Mutating an antibody Fv against a Tyr recombinase domain-containing protein

Target, a Tyr recombinase domain-containing protein from an Acidobacteriota bacterium: MRIKYLKHNEIQRLLNVIDSRRDHLMLTLGYQLGLRAWEIISLQRRNFDLLPDKVICVVQRLKGSKETTDELLPDTSILVREYLAAMPVADEYLFKGNRLSSVPRTIKRNGHAYEVGAHLSYKAFWELFRKYCRIAGISTKQASPHSLKHSSAMAMLPYGIKMVQEHLGHVSGASSMVYLNVTDEELNAARHRAFAGAQ

Starting Fv, numbered sequentially along each chain: VH: QVQLQQSGAELARPGASVKLSCKASGYTSTDALVSWVKQRTGQGLEWIGENVQEYGITYHNEKFRGKATLTADKSSSTAYVQLSSLTSEDSAVYFCARYDLEEETEYWGQGTLVTVSA VL: DVLMTQTPLSLPVSLGDQASISCRSSQSVLLSPDITKLEWYLQKPGQSPKLLIYKASNRASGVPDRFSGSGSGTDFTLKISRVEAEDLGVYYCFQSNHHPNTFGGGTKLEIK

Computed backbone of the complex, before any changes:
């Protein structure tokens, strides 16, 4: 089964069409940190540690994945600092949408805690993502609710499957194996590159 | 074609609980939202809540907190709503609806009549 | 909660008439400037609701072109250019921009 993902240059085109600070940061963090859609929309102030020379993002991952701790890229650190500084002090969620409920609550599912609050809804995130894909000329056949995480994993794959595993917080290497599927064309191209002149 | 088959009519006494089911078939994506909607006889539609199938997360209408519990079983492609502490106010038809995020299509079940008799 | 107010509550018509149904939301239902989270449903007696219009103005698959939706922000209109017998039933507007999602009270389209 082939995963749906965007190549790095397609992600750059996608990010370049976004004129909303909220939406731009949302998709940037999702891509660079390999986050699932729910993990993105539930990001809060407390996920970020603002150090003098860097910003650290700590994410409680879903579906049994382990917590990830990531030092943000310098430019992304600047964006996060500016975004948090512009937010009302009382607001915890970075990516607010329209009010879900007047009282945020934690809901436990399958041993994992999930916060339900005043963040952008899952459907709204997907609708915005698809809108930006259309504006950027990216086929909706390449786009799924999982595309940012998959795109991030594929961008990390040249550094080895162990790097992908750590990047996504996978406990089992089997969870990362979906990114190793190849076509016959890809396999043949690799053979030709590897064995050219060797016979 | 996606099809939603809801469980059969329920006759219950006040104070009891019932669990209604909504089985989906014919879909190609597991990333969907399943919503539940209540309609009392001769009245309008009320949104009970929705389950985000990919993560098993439920958004509830606060009006139904403690009354309706939404769950899902991915292995059987079935969504559930459990109605507890039944009263005559709970007598209604309960619909499920499935929205497929990738296809942007929406399908409805046929509805399940719940009758709570004193 | 976002209150969805439909008018009229009952709309008697003759076949072939134009019908117009209004829906007003107590808050904006714009997700973004070009994404309006407003739907119209038709429910015929004894049936499940059927989606007619999504994103305020887009007809769902298989919906005749005599149905049109318009409006923005908080004020929305569903028009039927020539009412046919199969159009009779109760029409609901629905917003999915705010949780809880909410339906309007319904407008019954019926023969005079």
């Amino acid at each position: 089964m082939r995963i749906k993902y965007l190549k790095h240059n397609e992600i750059q085109r996608l990010l370049n069409v976004i004129d909303s600070r909220r939406d731009h940061l949302m998709l940037t963090l999702g891509y660079q940190l390999g986050l699932r859609a729910w993990e993105i929309i539930s990001l809060q102030r407390r996920n970020f540690d603002l150090l003098p020379d860097k910003v650290i993002c700590v994410v409680q991952r879903l579906k049994g994945s382990k917590e990830t701790t990531d030092e943000l890229l310098p430019d992304t650190s600047i964006l996060v600092r500016e975004y948090l500084a512009a937010m009302p002090v009382a607001d915890e969620y970075l990516f607010k949408g329209n009010r879900l409920s007047s009282v945020p609550r934690t809901i436990k599912r399958n041993g994992h805690a999930y916060e339900v609050g005043a963040h952008l809804s899952y459907k709204a995130f997907w609708e915005l993502f698809r809108k930006y894909c259309r504006i950027a000329g990216i086929s909706t056949k390449q786009a799924s609710p999982h595309s940012l995480k998959h795109s991030s994993a594929m961008a990390m794959l040249p550094y080895g499957i162990k790097m992908v595993q750590e990047h996504l917080g996978h406990v089992s290497g089997a969870s990362s194996m979906v990114y190793l599927n190849v076509t016959d064309e890809e396999l043949n191209a690799a053979r030709h590159r590897a064995f050219a002149g060797a016979q | 074609q996606v099809q939603l088959q809801q469980s059969g009519a329920e006759l219950a006494r006040p104070g009891a609980s019932v669990k209604l089911s909504c089985k989906a078939s014919g879909y190609t994506s597991t990333d969907a939202l399943v919503s539940w909607v209540k309609q009392r006889t001769g009245q309008g539609l009320e949104w009970i809540g929705e389950n985000v199938q990919e993560y098993g997360i439920t958004y509830h209408n606060e009006k139904f907190r403690g009354k309706a519990t939404l769950t899902a079983d991915k292995s059987s492609s079935t969504a559930y709503v459990q109605l507890s502490s039944l009263t005559s106010e709970d007598s209604a038809v309960y619909f499920c609806a499935r929205y497929d995020l990738e296809e942007e299509t929406e399908y409805w079940g046929q509805g399940t009549l719940v009758t709570v008799s004193a | 909660d976002v209150l969805m107010t439909q008018t009229p509550l009952s709309l008697p018509v003759s076949l072939g008439d134009q019908a117009s149904i209004s829906c007003r939301s107590s808050q904006s239902v714009l997700l973004s400037p070009d994404i309006t989270k407003l739907e119209w449903y038709l429910q015929k007696p004894g049936q499940s609701p059927k989606l007619l219009i999504y994103k305020a103005s887009n007809r769902a698959s298989g919906v005749p072109d005599r149905f049109s939706g318009s409006g923005s922000g908080t004020d929305f209109t569903l028009k039927i250019s020539r009412v046919e017998a199969e159009d009779l039933g109760v029409y609901y507007c629905f917003q999915s921009n705010h949780h809880p999602n909410t339906f309007g009270g319904g407008t019954k389209l019926e023969i005079k």

The structures and binding effects described here were all predicted by computation, and none was measured.

1. The first candidate carried heavy-chain L33I, Y55S and L101F and light-chain N97D. Leu33 had touched target Lys123, Tyr55 and Leu101 had made broad contacts including target Tyr122, and Asn97 had hydrogen-bonded to target Asn98. Computed binding fell sharply against the starting design, which remained the reference. No reliable pose emerged, though losing the Tyr55 ring plausibly cost packing.

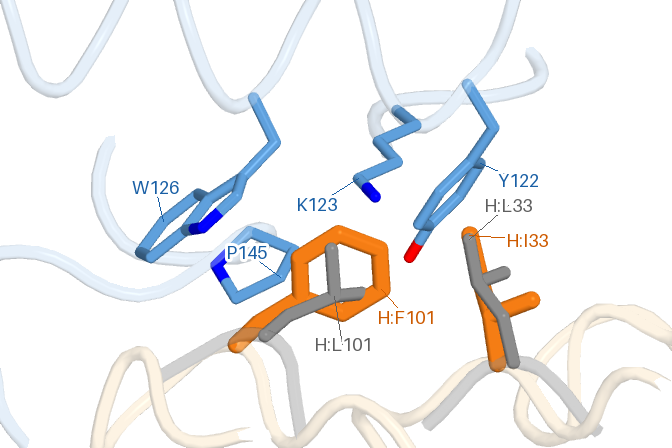
Heavy-chain L101F and L33I near target Tyr122, Lys123 and Trp126, with old side chains gray, new ones orange and target residues blue. Throughout, dashed lines are the polar contacts of just the one model drawn; the description keeps to bonds found in a majority of the models.

2. Heavy-chain D31T and V52G came with light-chain I35W. Asp31 and Val52 had contacted target Tyr122, and Ile35 had rested against target Lys131. Predicted affinity was far lower, so the reference stood. The complex could not be placed confidently, leaving the cause unresolved.

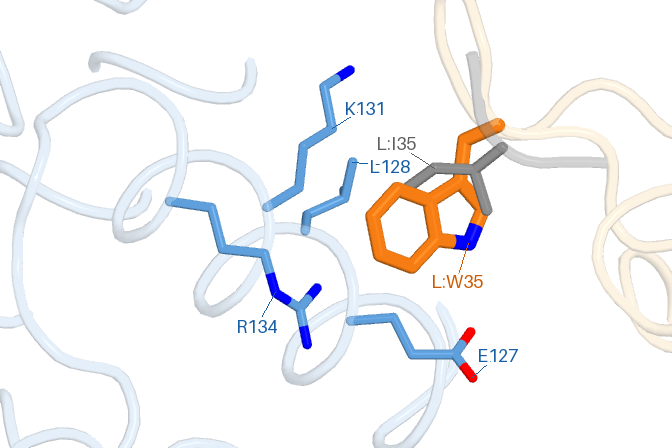
Light-chain I35W near target Glu127, Leu128, Lys131 and Arg134.

3. This candidate combined heavy-chain D31N and E102P with light-chain S32D. Asp31 had hydrogen-bonded to target Tyr122 and His146, Glu102 had formed a salt bridge with target Lys4, and Ser32 had hydrogen-bonded to target Lys131. Computed binding went up, making this the reference. Asn31 kept the His146 bond and, like Pro102, packed against target Trp126, while Asp32 paired with Lys131. Covering an aromatic ring and matching a positive charge probably helped, although the contributions were inseparable.

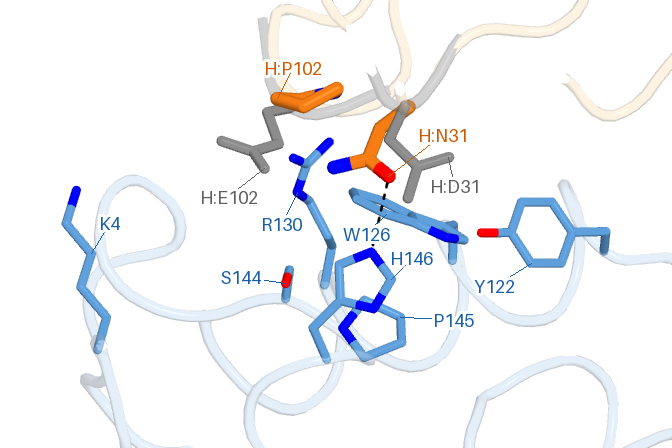
Heavy-chain E102P and D31N near target Lys4, Trp126, Arg130 and His146.

4. Heavy-chain Y55P and Y59W were joined by light-chain D34W. Both tyrosines had touched target Trp38 and Tyr122, and Asp34 had formed a salt bridge with target Lys131. Predicted affinity was much lower, and the reference was kept. No dependable pose appeared; losing an aromatic ring and a charge partner may have contributed.

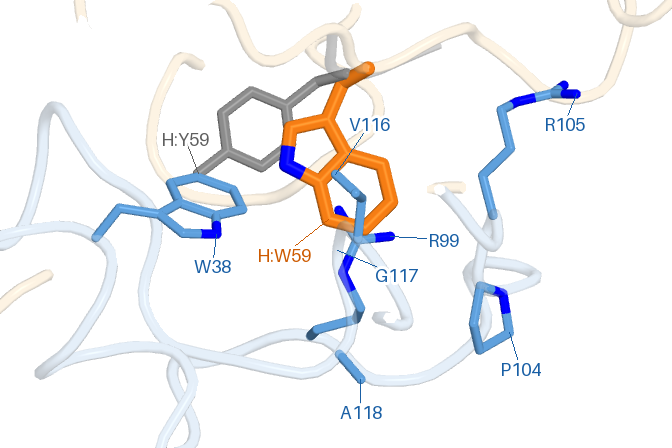
Heavy-chain Y59W laid onto the earlier pose, near target Trp38, Val116 and Gly117.

5. The mutations were heavy-chain L33N, Y59G and L101S and light-chain L30I. Leu33 and Leu101 had packed against target Tyr122 and Lys123, Tyr59 against target Trp38 and Val116, and Leu30 had made a backbone hydrogen bond to target Asn98. Computed binding dropped steeply, leaving the reference in place. In a shifted pose, Ile30 still bonded to Asn98, but Gly59 only grazed Trp38, and Asn33 and Ser101 lost Lys123. Stripping away nonpolar surface was a likely cause.

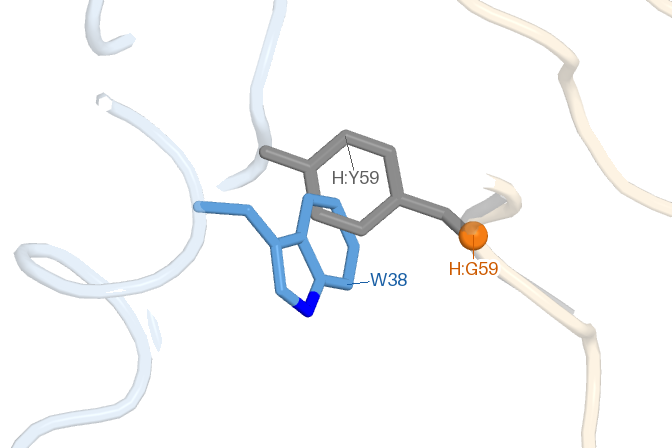
Heavy-chain Y59G near target Trp38, with the old binder laid onto the new pose.

6. Light-chain S96T, N97L, H98Y and H99Y altered the third hypervariable loop, CDR-L3. Ser96 had lacked a stable contact, Asn97 and His98 had touched target Asn98, and His99 had hydrogen-bonded to target Arg99. Predicted affinity was higher, and this candidate became the reference. The pose shifted, with light-chain Leu97 and Tyr99 forming backbone-to-backbone hydrogen bonds with target Ser121 and His119, respectively. Both packed against target Leu120, as did Tyr98, and Tyr99 also reached target Trp38. The larger, more hydrophobic side chains probably helped seat the two loops together.

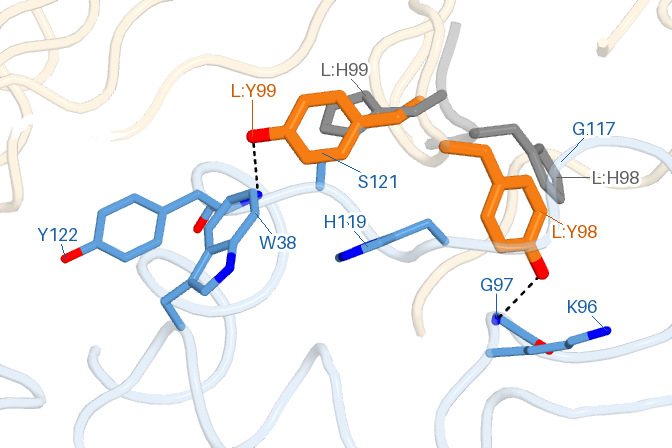
Light-chain H99Y and H98Y near target Trp38, Lys96, His119 and Ser121, with the old binder laid onto the new pose.

7. Heavy-chain E54I and L101F accompanied light-chain Y99H. Glu54 had hydrogen-bonded to target His146, Leu101 had touched target Tyr122 and Trp126, and Tyr99 had lain against target Trp38 and residues 119–121. Computed binding went down markedly, and the reference held. Phe101 kept the same partners, but Ile54 had no lasting contact, and His99 lost target Leu120 and a hydrogen bond to the Tyr122 backbone. Either site could have accounted for the decline.

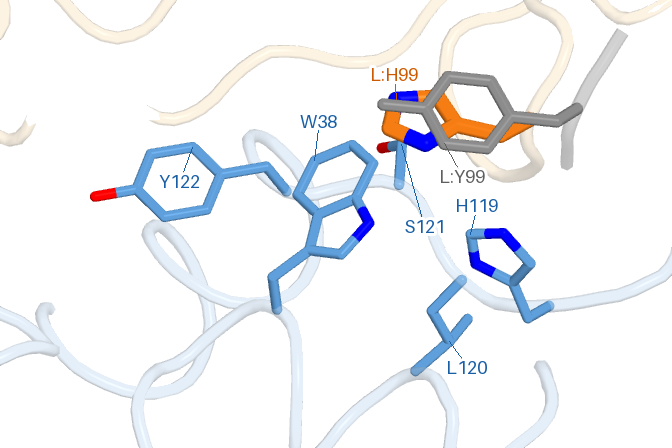
Light-chain Y99H near target Trp38, His119, Leu120 and Tyr122.

8. This candidate introduced heavy-chain I57Y and L101I and light-chain L30H. Ile57 had packed against target Trp38 and Leu62, Leu101 against target Tyr122 and Trp126, and Leu30 against target Asn98. Predicted affinity was lower, so the mutations were discarded. Tyr57 and Ile101 each added a hydrogen bond, but His30 lost its packing, and heavy-chain Tyr55 and Pro102 lost Trp38 and Trp126, respectively. The new bonds apparently did not repay the disturbed fit.

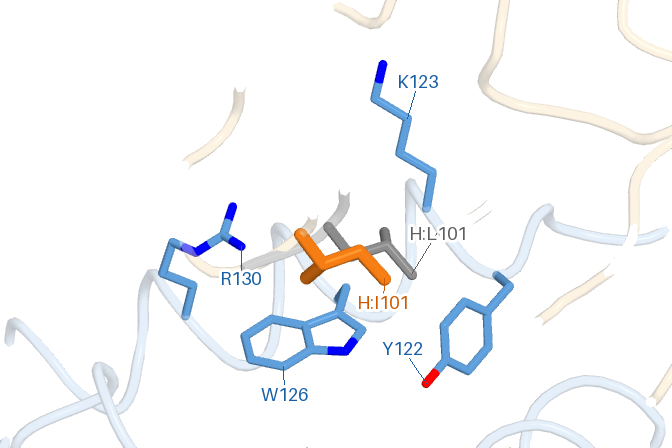
Heavy-chain L101I near target Tyr122, Lys123, Trp126 and Arg130.

9. Heavy-chain V52F was combined with light-chain I35R and Y99I. Val52 and Tyr99 had both touched target Trp38, and Ile35 had contacted target Lys131. Computed binding went far down, and the reference stayed. The pose moved, and neither Phe52 nor Ile99 reached Trp38. Arg35 paired with target Glu127 but approached target Arg134, so repulsion may have compounded the lost packing.

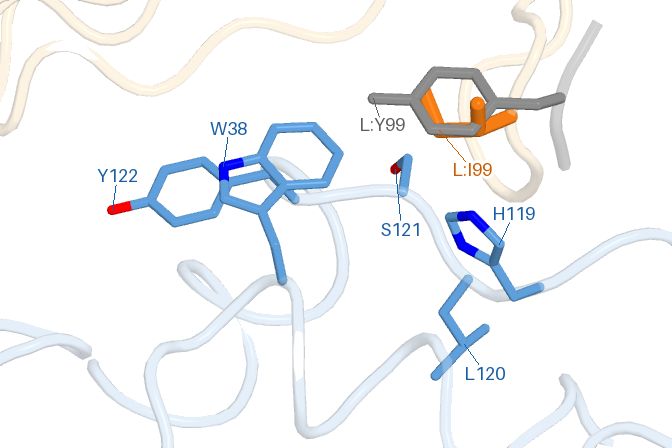
Light-chain Y99I near target Trp38, His119, Leu120 and Ser121.

10. Heavy-chain V52D came with light-chain D32S, L97N and Y98H. Val52 had touched target Trp38 and Tyr122, Asp32 had paired with target Lys131, and Leu97 and Tyr98 had covered target Leu120. This candidate had lower predicted affinity and did not replace the reference. Asp52 lost Tyr122, and Ser32 offered only a hydrogen bond to Lys131. Asn97 and His98 kept their hydrogen bonds to the target backbone but left Leu120, suggesting that those bonds needed support from hydrophobic packing.

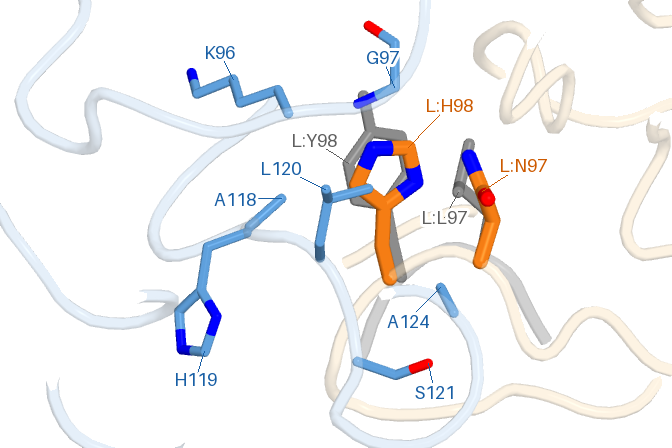
Light-chain Y98H and L97N near target Lys96, Gly97, Leu120 and Ser121.

11. The candidate bore heavy-chain Y55H and light-chain D34A, I35L and Y99S. Tyr55 had contacted target Arg36, Trp38, Leu62, Lys63, Tyr122 and His146, Asp34 and Ile35 had met target Lys131, and Tyr99 had also touched Trp38. Computed binding fell heavily, and the reference was retained. His55 reached only Lys63 and His146, Ser99 lost Trp38, Ala34 gave up a salt bridge, and Leu35 made only glancing contact. The smaller residues probably left too much surface uncovered.

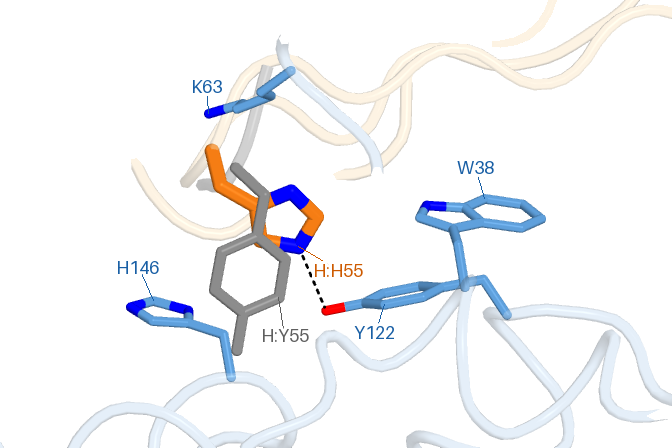
Heavy-chain Y55H near target Trp38, Lys63, Tyr122 and His146, with the old binder laid onto the new pose.

12. Heavy-chain P102E and light-chain D32S and Y99H restored starting residues. Pro102 had touched target Trp126, Asp32 had paired with target Lys131, and Tyr99 had bonded to the backbone of target His119. Predicted affinity was far lower than for the reference, which remained. In an altered pose, Glu102 kept the contacts of proline, whereas Ser32 only brushed Lys131 and His99 had no steady partner. The light-chain mutations therefore seemed the likelier cause.

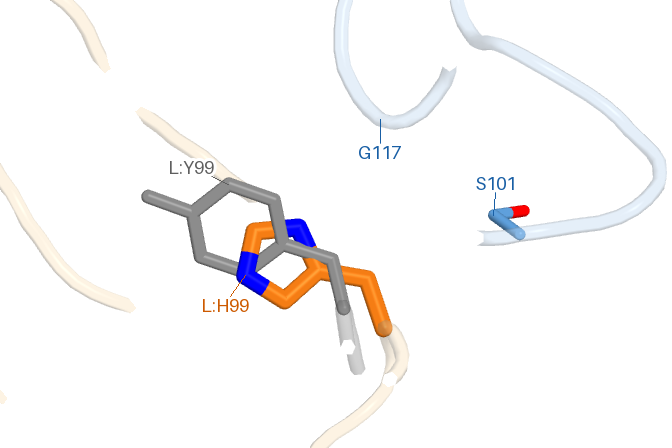
Light-chain Y99H near target Ser101 and Gly117, with the old binder laid onto the new pose.

13. Light-chain L30M, K37R and Y99G were made together. Leu30 had bonded to target Asn98, Lys37 had paired with target Glu127 close to target Lys123, and Tyr99 had packed along target residues 119–121. Computed binding went down sharply, so the reference was unchanged. Arg37 preserved the charge interactions, but the pose shifted, Met30 scarcely reached Asn98, and Gly99 left that stretch. Flexible glycine, with no ring to pack, may have unseated the loop.

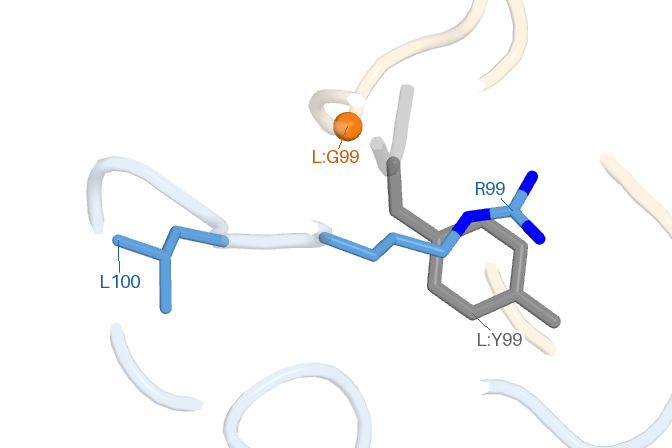
Light-chain Y99G near target Arg99 and Leu100, with the old binder laid onto the new pose.

14. Heavy-chain E54Y was combined with light-chain L30I and K37L. Glu54 had hydrogen-bonded to target His146, Leu30 had bonded to target Asn98, and Lys37 had paired with target Glu127 near the like-charged target Lys123. Predicted affinity was higher, making this candidate the reference. Tyr54 packed against His146, Ile30 kept the contacts of leucine, and Leu37 settled against target Ala124, while light-chain Lys55 took over the Glu127 salt bridge. Relieving repulsion while adding nonpolar contact plausibly explained the gain.

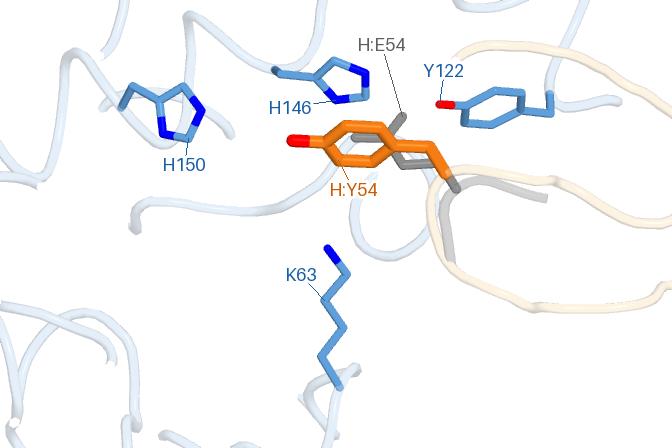
Heavy-chain E54Y near target Lys63, Tyr122, His146 and His150.

Candidate 14 was the best design, with far higher predicted affinity than the start and a confidently modelled interface. It kept all the mutations of candidates 3, 6 and 14.

Final sequence: VH: QVQLQQSGAELARPGASVKLSCKASGYTSTNALVSWVKQRTGQGLEWIGENVQYYGITYHNEKFRGKATLTADKSSSTAYVQLSSLTSEDSAVYFCARYDLPEETEYWGQGTLVTVSA VL: DVLMTQTPLSLPVSLGDQASISCRSSQSVILDPDITLLEWYLQKPGQSPKLLIYKASNRASGVPDRFSGSGSGTDFTLKISRVEAEDLGVYYCFQTLYYPNTFGGGTKLEIK

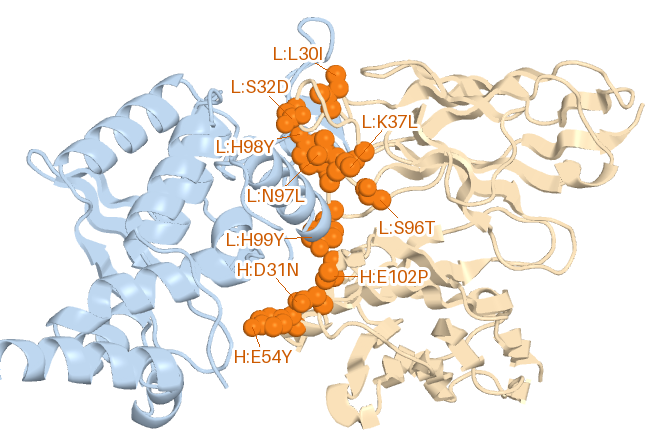
The whole final complex, with the target pale blue, the binder pale orange and side chains differing from the start as orange spheres.

No mutation was tested alone, so the predictions favored combinations of features. Chief among them was light-chain Leu97, Tyr98 and Tyr99 covering target Leu120, with backbone hydrogen bonds to target His119 and Ser121. Around target Trp38, Tyr122, Trp126 and His146, they favored aromatic heavy-chain Tyr54, Tyr55 and Tyr59, nonpolar Val52, Ile57, Leu101 and Pro102, and neutral Asn31. On the light chain, they favored acidic residues at 32 and 34 facing target Lys131, and a neutral leucine at 37 beside target Ala124.

The predictions argued against putting positive charge near target Lys123 or Arg134, and against trading hydrophobic packing for small polar side chains. Every candidate that replaced light-chain Tyr99 or heavy-chain Val52, Tyr55, Tyr59 or Leu101 had lower predicted affinity.